# Substitutions in a nanobody directed at a CENP-V/GFA domain-containing protein

The surface covered by the binder was a patch of strands and loops, with a small helical contribution, on a CENP-V/GFA domain-containing protein from Gammaproteobacteria. The binder was a 115-residue nanobody (VHH). Every structure and effect on binding described here came from computational prediction, and none was measured.

Target sequence: MIKGRCLCGKVRFSYDGVIEEVALCHCAQCRRAQGGAFAANSPLDNNKLTFEGAEFVNEFETTGDKIRAFCGNCGSAVYSARTSLPDIKRIRIGTIETDFTCENKYHIYTDSKASWHTITDSYHQFKAEKPALENGSSK

Starting nanobody: QVQLQESGGGLVQAGGSLRLSCAVSGITFSNLFIYWYRQAPGKQRELVAIITRLLRTIYADSAKGRFTISRDNTKNTVYLQMDNLKPEDTAVYYCNAREKVYSYWGQGTQVTVSS

Predicted complex (target, then binder):
């Protein structure tokens, strides 16, 4: 059982599954939304997610079929989702408080990488290109 | 208690039109994203159209150019105008309302398009 929360603890979730992959997304929206060099996220089955404190969640509707959700009290990013794929929530890995291991970690949208950041790990890097990750089943 | 009620289905000849309605009660309608799905016998449920709370619309390729999703916030109702209907549009049509992590489904309305 995977558990997580926002910084203030008002938004909490549990996931009845395993974290099978971690995407490190370098696109400009992710950098702006997370305030860092990239966003670490995992696509999770929404049917296995349970949330508490959802009344504190604010959703920002961006262009390109995307919703970005954060805690309205503390500002923590919690998940993103595509409106056309509502059964998948991309949980922000930094909100997870359960220890886990995951071998399938990779970078996406490295063409948009922050100029001030250097990738030093050996994870696979994808330059592409589209906001949607469904065509990226190369893992 | 949140309730979604679809209506407007029926039997129509190919090339005809129908307007589906989804009336929503028990929740603040203006906060909702509304989805239309359909499911033909023996097939998986598929997305047809989405209208966001900011009135953005997204259509599946099978619906683009023929179907129009719209909403009336004064009547708490979403519509799916279906024009130039084809036999392959025959399915049960479901509305689905989503707010944040919550999801609500209607019971469905049958659309049957005869050749």
């Amino acid at each position: 059982m995977i558990k997580g929360r926002c910084l203030c603890g008002k938004v909490r979730f549990s996931y009845d599954g395993v974290i099978e992959e971690v995407a490190l997304c370098h696109c400009a929206q992710c950098r702006r939304a997370q305030g860092g060099a990239f966003a670490a996220n995992s696509p999770l089955d929404n049917n296995k997610l349970t949330f508490e404190g959802a009344e504190f969640v604010n959703e920002f509707e961006t262009t390109g079929d995307k919703i970005r959700a954060f805690c309205g009290n503390c500002g923590s990013a919690v998940y993103s989702a595509r409106t056309s794929l509502p059964d998948i929530k991309r949980i922000r890995i930094g909100t997870i408080e359960t220890d886990f291991t995951c071998e399938n970690k990779y970078h996406i949208y490295t063409d948009s990488k922050a100029s001030w950041h250097t990738i030093t790990d050996s994870y696979h890097q994808f330059k592409a290109e589209k906001p949607a990750l469904e065509n990226g089943s190369s893992k | 208690q949140v309730q979604l009620q679809e209506s407007g289905g029926g039997l129509v000849q190919a090339g005809g039109s129908l307007r589906l309605s989804c009336a929503v009660s028990g929740i603040t309608f203006s906060n909702l994203f509304i989805y239309w799905y359909r499911q033909a016998p023996g097939k998986q449920r598929e997305l047809v159209a989405i209208i966001t709370r900011l009135l953005r619309t997204i259509y599946a390729d099978s619906a683009k150019g023929r179907f129009t999703i719209s909403r009336d916030n004064t009547k708490n109702t979403v519509y799916l105008q279906m024009d130039n209907l084809k036999p392959e549009d025959t399915a049960v049509y479901y509305c689905n309302a989503r707010e944040k992590v919550y999801s609500y489904w209607g019971q469905g309305t049958q659309v049957t398009v005869s050749s």

Residues were numbered sequentially along each chain, without an antibody numbering scheme. Each mutant was made from, and compared with, the best design up to that point, termed the parent sequence. The starting nanobody had no reliably predicted position on the target.

## E99H+K100M

The complex with the binder bearing E99H+K100M was predicted to be far tighter than that with the parent sequence, and both CDR3 substitutions were carried forward. The nanobody now docked in a defined way. Its M100 lay against target F51, A54 and V57, with backbone hydrogen bonds to target E59 and K89, while its H99 only grazed target E59. Methionine plausibly suited this nonpolar patch better than a charged lysine, and histidine removed a negative charge near E59, but this mutant could not separate the two effects.

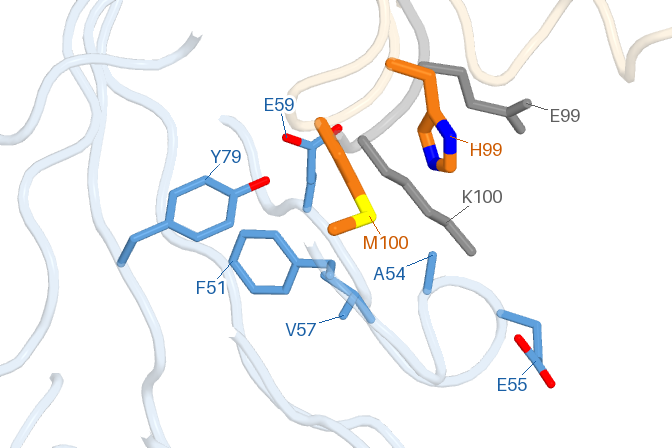
E99H+K100M near target F51, A54, V57 and E59, with old side chains in gray, new ones in orange and target residues in blue. Dashes in these pictures mark polar contacts in a single prediction; the discussion ignores those that don't recur across predictions.

## R56N

Judged against the parent sequence, the R56N mutant's modelled hold on the target was neither firmer nor looser, and the parent was retained. In CDR2, R56 had hydrogen-bonded to the backbone of target T62 and G64, whereas N56 bonded to target E61. Binder Y102 also exchanged its hydrogen bond to the target F51 backbone for packing against target A54. One polar attachment apparently replaced another, suggesting that position 56 did not require a positive charge.

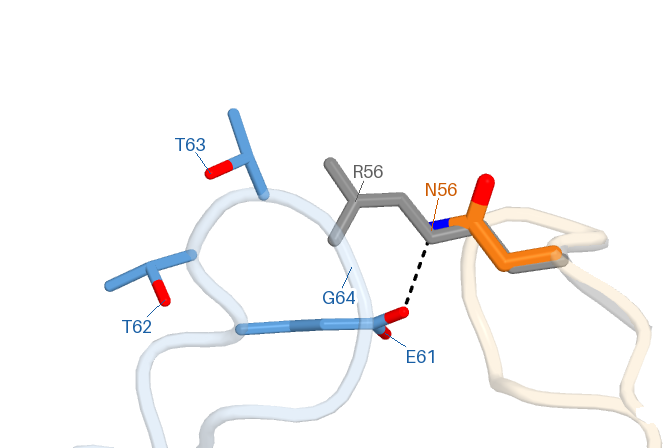
R56N beside target E61, T62, T63 and G64.

## R53W

Against the parent sequence, R53W likely lost on binding by a wide margin. Binder R53, in CDR2, had hydrogen-bonded to the backbone of target E59 and, through its own backbone, to target E61. The mutant could not be placed reliably. A rigid, bulky indole was presumably a poor replacement for a flexible, positive hydrogen-bond donor along this acidic strand.

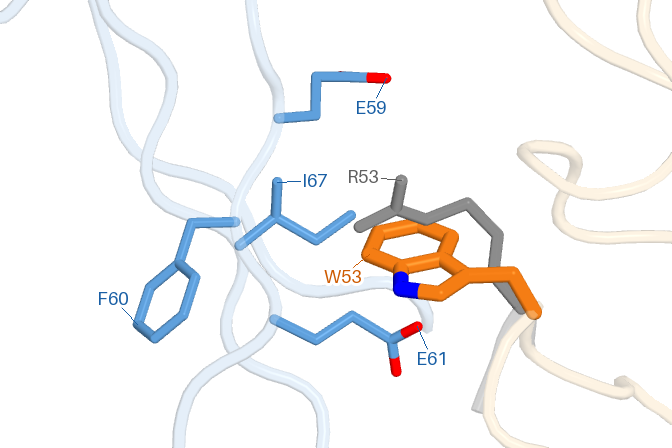
R53W near target E59, F60, E61 and I67, with the mutant superimposed on the parent's pose.

## R98L

Given R98L, the mutant was expected to fall far short of the parent sequence in binding. Binder R98, in CDR3, had rested against target P86, and with leucine no dependable complex emerged. Leucine can also pack against proline, so that contact alone did not explain the loss. Arginine's reach, or its charge near target D87, may have mattered.

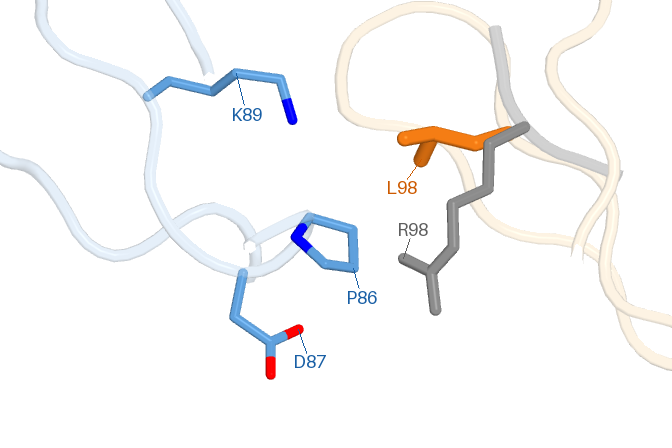
R98L beside target P86, D87 and K89.

## F33H+Y35W

With F33H+Y35W, the binder was predicted to underperform the parent sequence severely. In CDR1, F33 had packed against target E61, I67 and T83, while Y35 had contacted target T83 and P86 and hydrogen-bonded to the T83 backbone. The mutant lacked a well-defined binding mode. Histidine made the first site more polar, and tryptophan enlarged the second while removing its hydroxyl, so either could have been responsible.

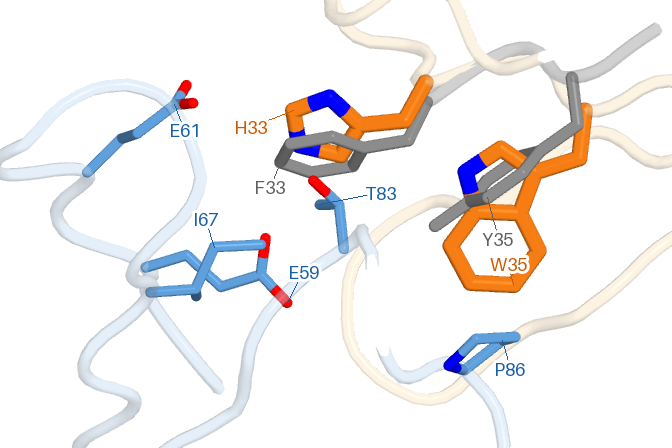
F33H+Y35W near target E61, I67, T83 and P86.

## R98M+V101F

According to the structural model, R98M+V101F greatly decreased binding and left the nanobody's placement uncertain. Besides the contact of binder R98 with target P86, the parent sequence had V101 nestled against target N46, L49 and F51, with a backbone hydrogen bond to N46. Phenylalanine may have been too large for that site. However, replacing R98 had already proved costly, so the loss could not be assigned to V101F.

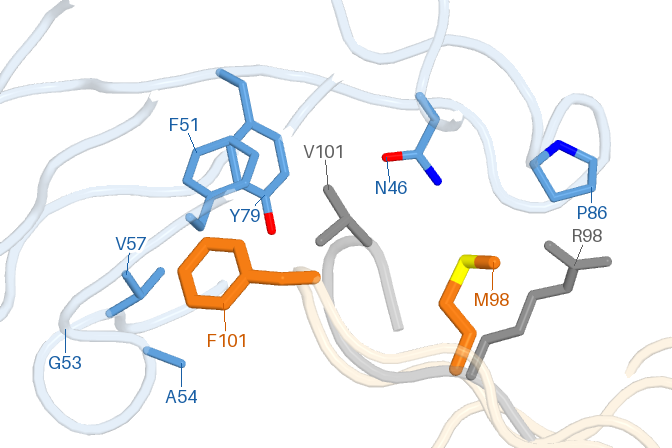
R98M+V101F near target N46, F51 and P86.

## L32V+H99D

The complex with the binder bearing L32V+H99D was likely much looser than that with the parent sequence, and no reliable arrangement was found. Binder L32, in CDR1, had made no persistent target contact, and H99 had only brushed target E59. Aspartate could have been repelled by that glutamate, although an effect of valine on the shape of CDR1 remained possible.

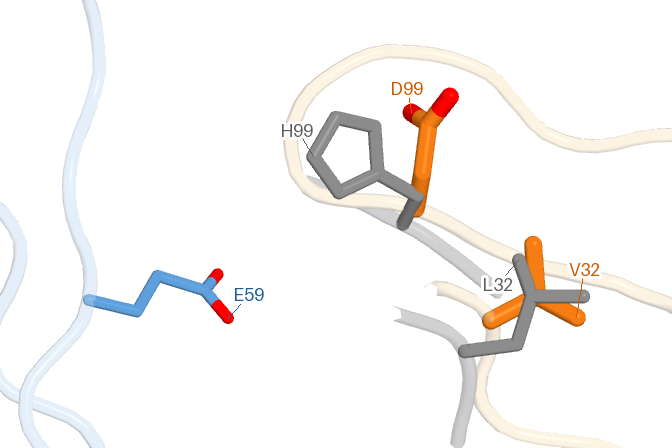
L32V+H99D shown with target E59.

## T52S

Judged against the parent sequence, the T52S mutant's predicted hold was firmer, and the substitution was carried forward alongside E99H+K100M. In CDR2, T52 had both hydrogen-bonded to target E61 and packed against it. S52 kept the hydrogen bond without the packing. The contacts did not directly explain the gain, though removing the methyl group may have let the loop settle more comfortably around the glutamate.

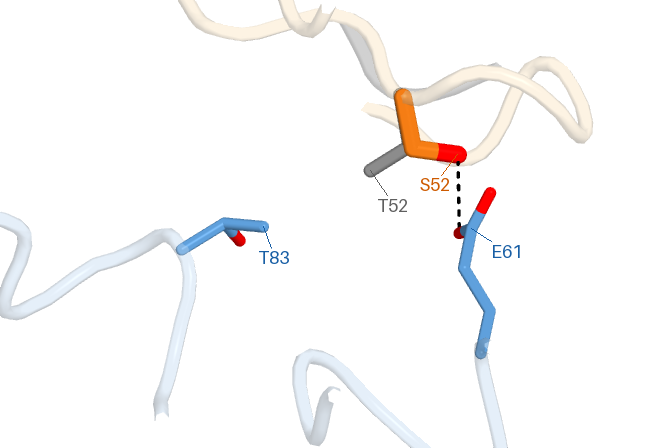
T52S beside target E61 and T83.

## R56L+Y102N

Against the new parent sequence, R56L+Y102N likely lost heavily on binding. Binder R56 had hydrogen-bonded to the backbone of target T62 and G64, and binder Y102 to that of target F51. The mutant had no trustworthy docked position. Leucine offered no side-chain donor and asparagine lacked tyrosine's reach, so the pair may have loosened both CDR2 and CDR3, in unknown proportions.

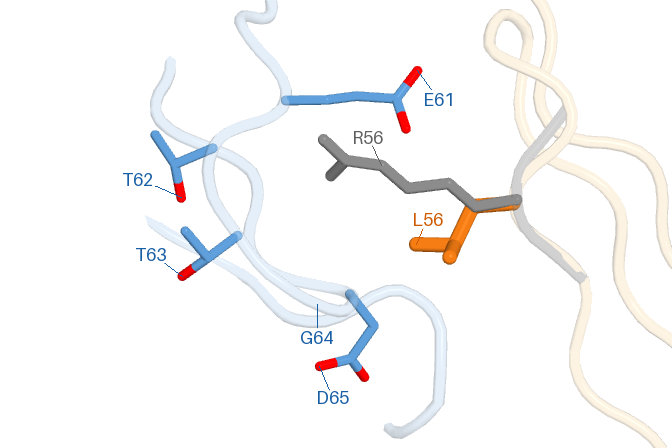
The R56L substitution near target E61, T62, G64 and D65, with the mutant superimposed on the parent's pose.

## H99D

Given H99D alone, the mutant was expected to bind far more weakly than the parent sequence. Although binder H99 had made only marginal contact with target E59, aspartate left the complex undefined. This substitution was therefore sufficient for a large loss without L32V. Repulsion from E59 was a reasonable inference, consistent with the uncertain docking of the starting nanobody, which carried glutamate here.

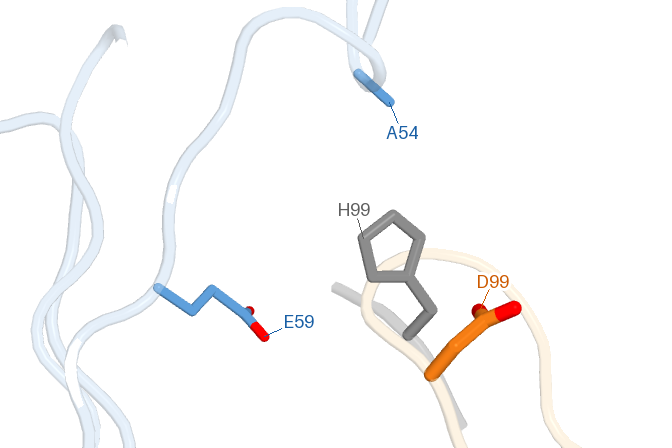
H99D near target A54 and E59.

## R56S

With R56S, the binder was computed to underperform the parent sequence by a large margin. The hydrogen bonds from binder R56 to the target T62 and G64 backbone gave way to a glancing contact between S56 and G64. Binder R53 gained a salt bridge to target E61, which evidently did not compensate. Binder Y102 lost its bond to the target F51 backbone, but that had also happened with R56N at no net cost. Serine was probably too short to make the hydrogen bonds available to arginine or asparagine.

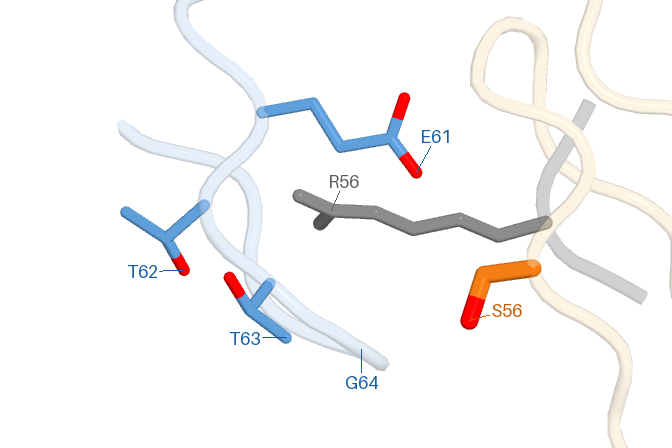
R56S beside target E61, T62, T63 and G64.

## R56L

According to the structural model, R56L alone sharply decreased binding. With the hydrogen bonds from binder R56 to target T62 and G64 removed, the nanobody could not be positioned with confidence, even though its Y102 was intact. Leucine resembles the tolerated asparagine in size but is nonpolar. Together, the mutants at position 56 suggested a need for both hydrogen-bonding ability and sufficient reach.

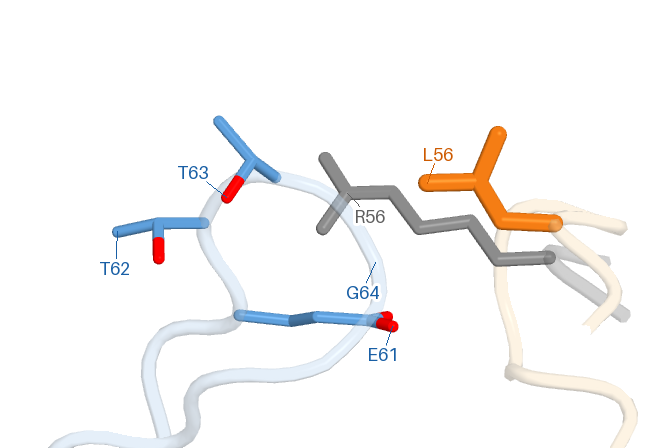
R56L beside target E61, T62, T63 and G64.

## F33L

The complex with the binder bearing F33L was likely looser than that with the parent sequence, though the loss was less severe than for R56L. Binder L33 still packed against target I67 and T83 but lacked phenylalanine's contact with target E61. The backbone hydrogen bond from binder M100 to target E59 also disappeared. Leucine seemed to supply the nonpolar character of the ring without its breadth, perhaps allowing CDR3 to shift.

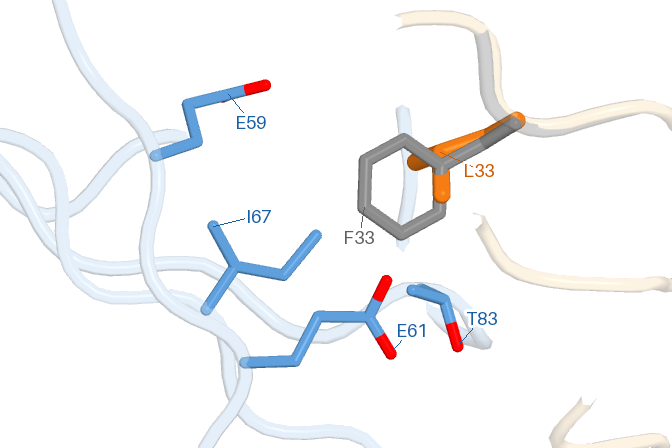
F33L near target E59, E61, I67 and T83.

## Y35F

Judged against the parent sequence, the Y35F mutant's predicted hold was much looser. Binder F35 preserved the packing against target T83 and P86 but could not reproduce tyrosine's hydrogen bond to the T83 backbone. Because only a hydroxyl had been removed, that bond appeared to be a major anchor. Its loss might also have contributed to the result for F33H+Y35W.

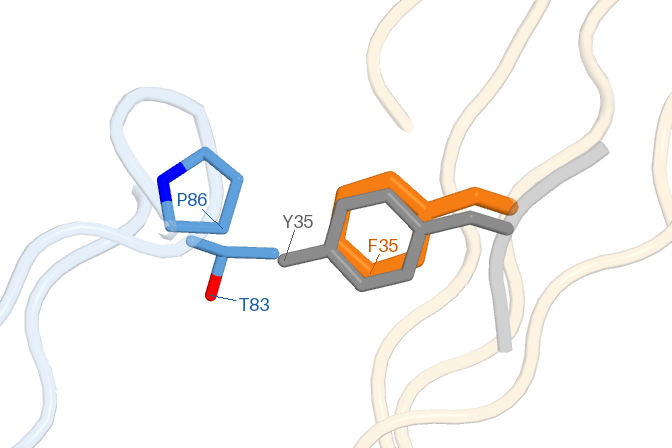
Y35F beside target T83 and P86.

## M100R

Against the parent sequence, M100R likely lost substantially on binding, and no dependable pose remained. Binder M100 had lain against target F51, A54 and V57 while its backbone bonded to target E59 and K89. Arginine presumably brought a charge that was costly to bury on this nonpolar patch, despite the glutamates nearby.

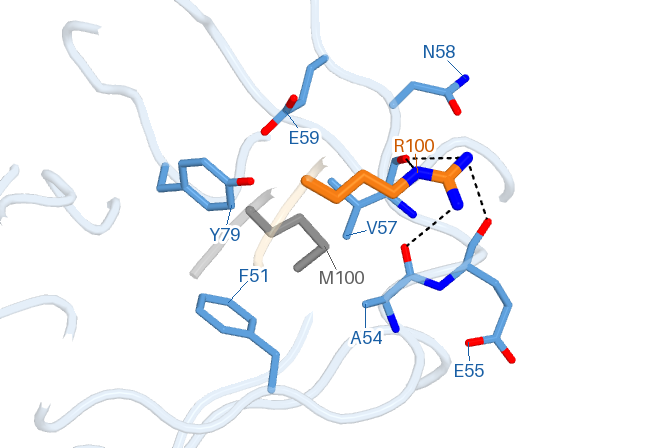
M100R near target F51, A54, E55, V57 and E59.

## M100K+V101T

Given M100K+V101T, the mutant was expected to fall far below the parent sequence in binding, and its placement was unresolved. Lysine restored the starting residue where methionine had met target F51, A54 and V57. Threonine kept valine's shape but introduced a hydroxyl where V101 had met target N46, L49 and F51. Both made a largely hydrophobic contact more polar. The result agreed with that for M100R, but neither substitution was isolated.

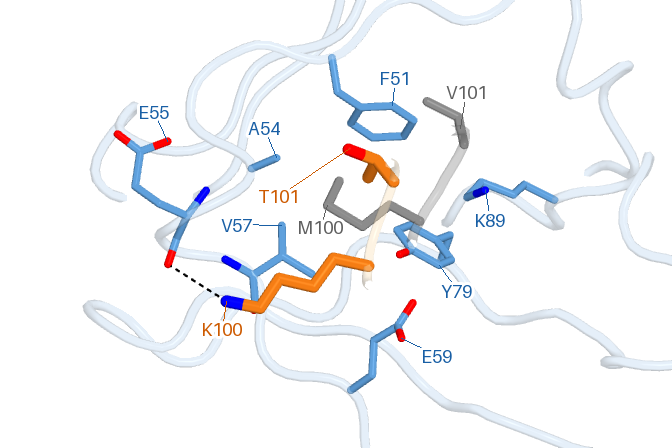
M100K+V101T near target F51, A54, V57 and Y79.

## S52T+R53E

With S52T+R53E, the binder was predicted to underperform the parent sequence greatly. Binder S52 had hydrogen-bonded to target E61, and binder R53 to target E59 and E61, but the mutant had no credible docked structure. Threonine at position 52 had supported a defined, if less favorable, complex in the earlier parent, which implicated R53E in the loss of the pose. Glutamate probably both removed a side-chain donor and was repelled by the acidic strand.

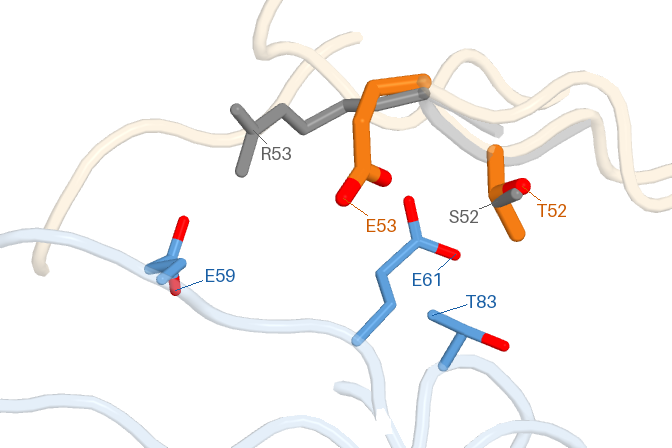
S52T+R53E near target E59, E61 and T83, with the mutant superimposed on the parent's pose.

## The resulting design and the preferences of the target

The best design carried T52S+E99H+K100M. It had a confidently modelled interface and was predicted to bind far better than the starting nanobody.

Final sequence: QVQLQESGGGLVQAGGSLRLSCAVSGITFSNLFIYWYRQAPGKQRELVAIISRLLRTIYADSAKGRFTISRDNTKNTVYLQMDNLKPEDTAVYYCNARHMVYSYWGQGTQVTVSS

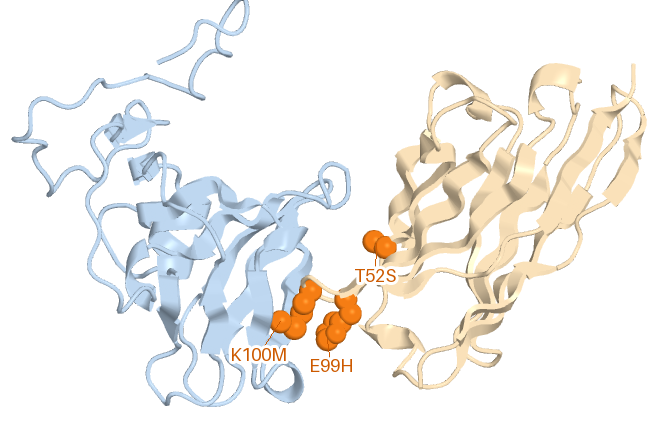
The final complex, with the target in pale blue, the binder in pale orange and side chains that differ from the start as orange spheres.

On the nonpolar patch around target F51, the predictions favored methionine at binder position 100 and disfavored positively charged residues. Binder V101 and Y102 completed this contact, although neither was varied alone. At binder position 99, beside target E59, histidine was favored over an acidic side chain.

Along the stretch from target E59 to G64, the predictions favored hydrogen-bond donors in CDR2: a small serine at position 52, arginine at 53, and arginine or asparagine at 56. Tryptophan or glutamate at 53, and leucine or serine at 56, were best avoided. Binder L54 against target E61, I58 against target D65 and I50 against target T83 also contributed contacts but were untested.

Around target I67, T83 and P86, the predictions favored the full phenylalanine ring at binder position 33, tyrosine with its hydroxyl at 35, and arginine over leucine at 98. Overall, the modelled target preferred uncharged, hydrophobic packing near F51, well-placed donors for its exposed backbone, and no added negative charge opposite E59 and E61.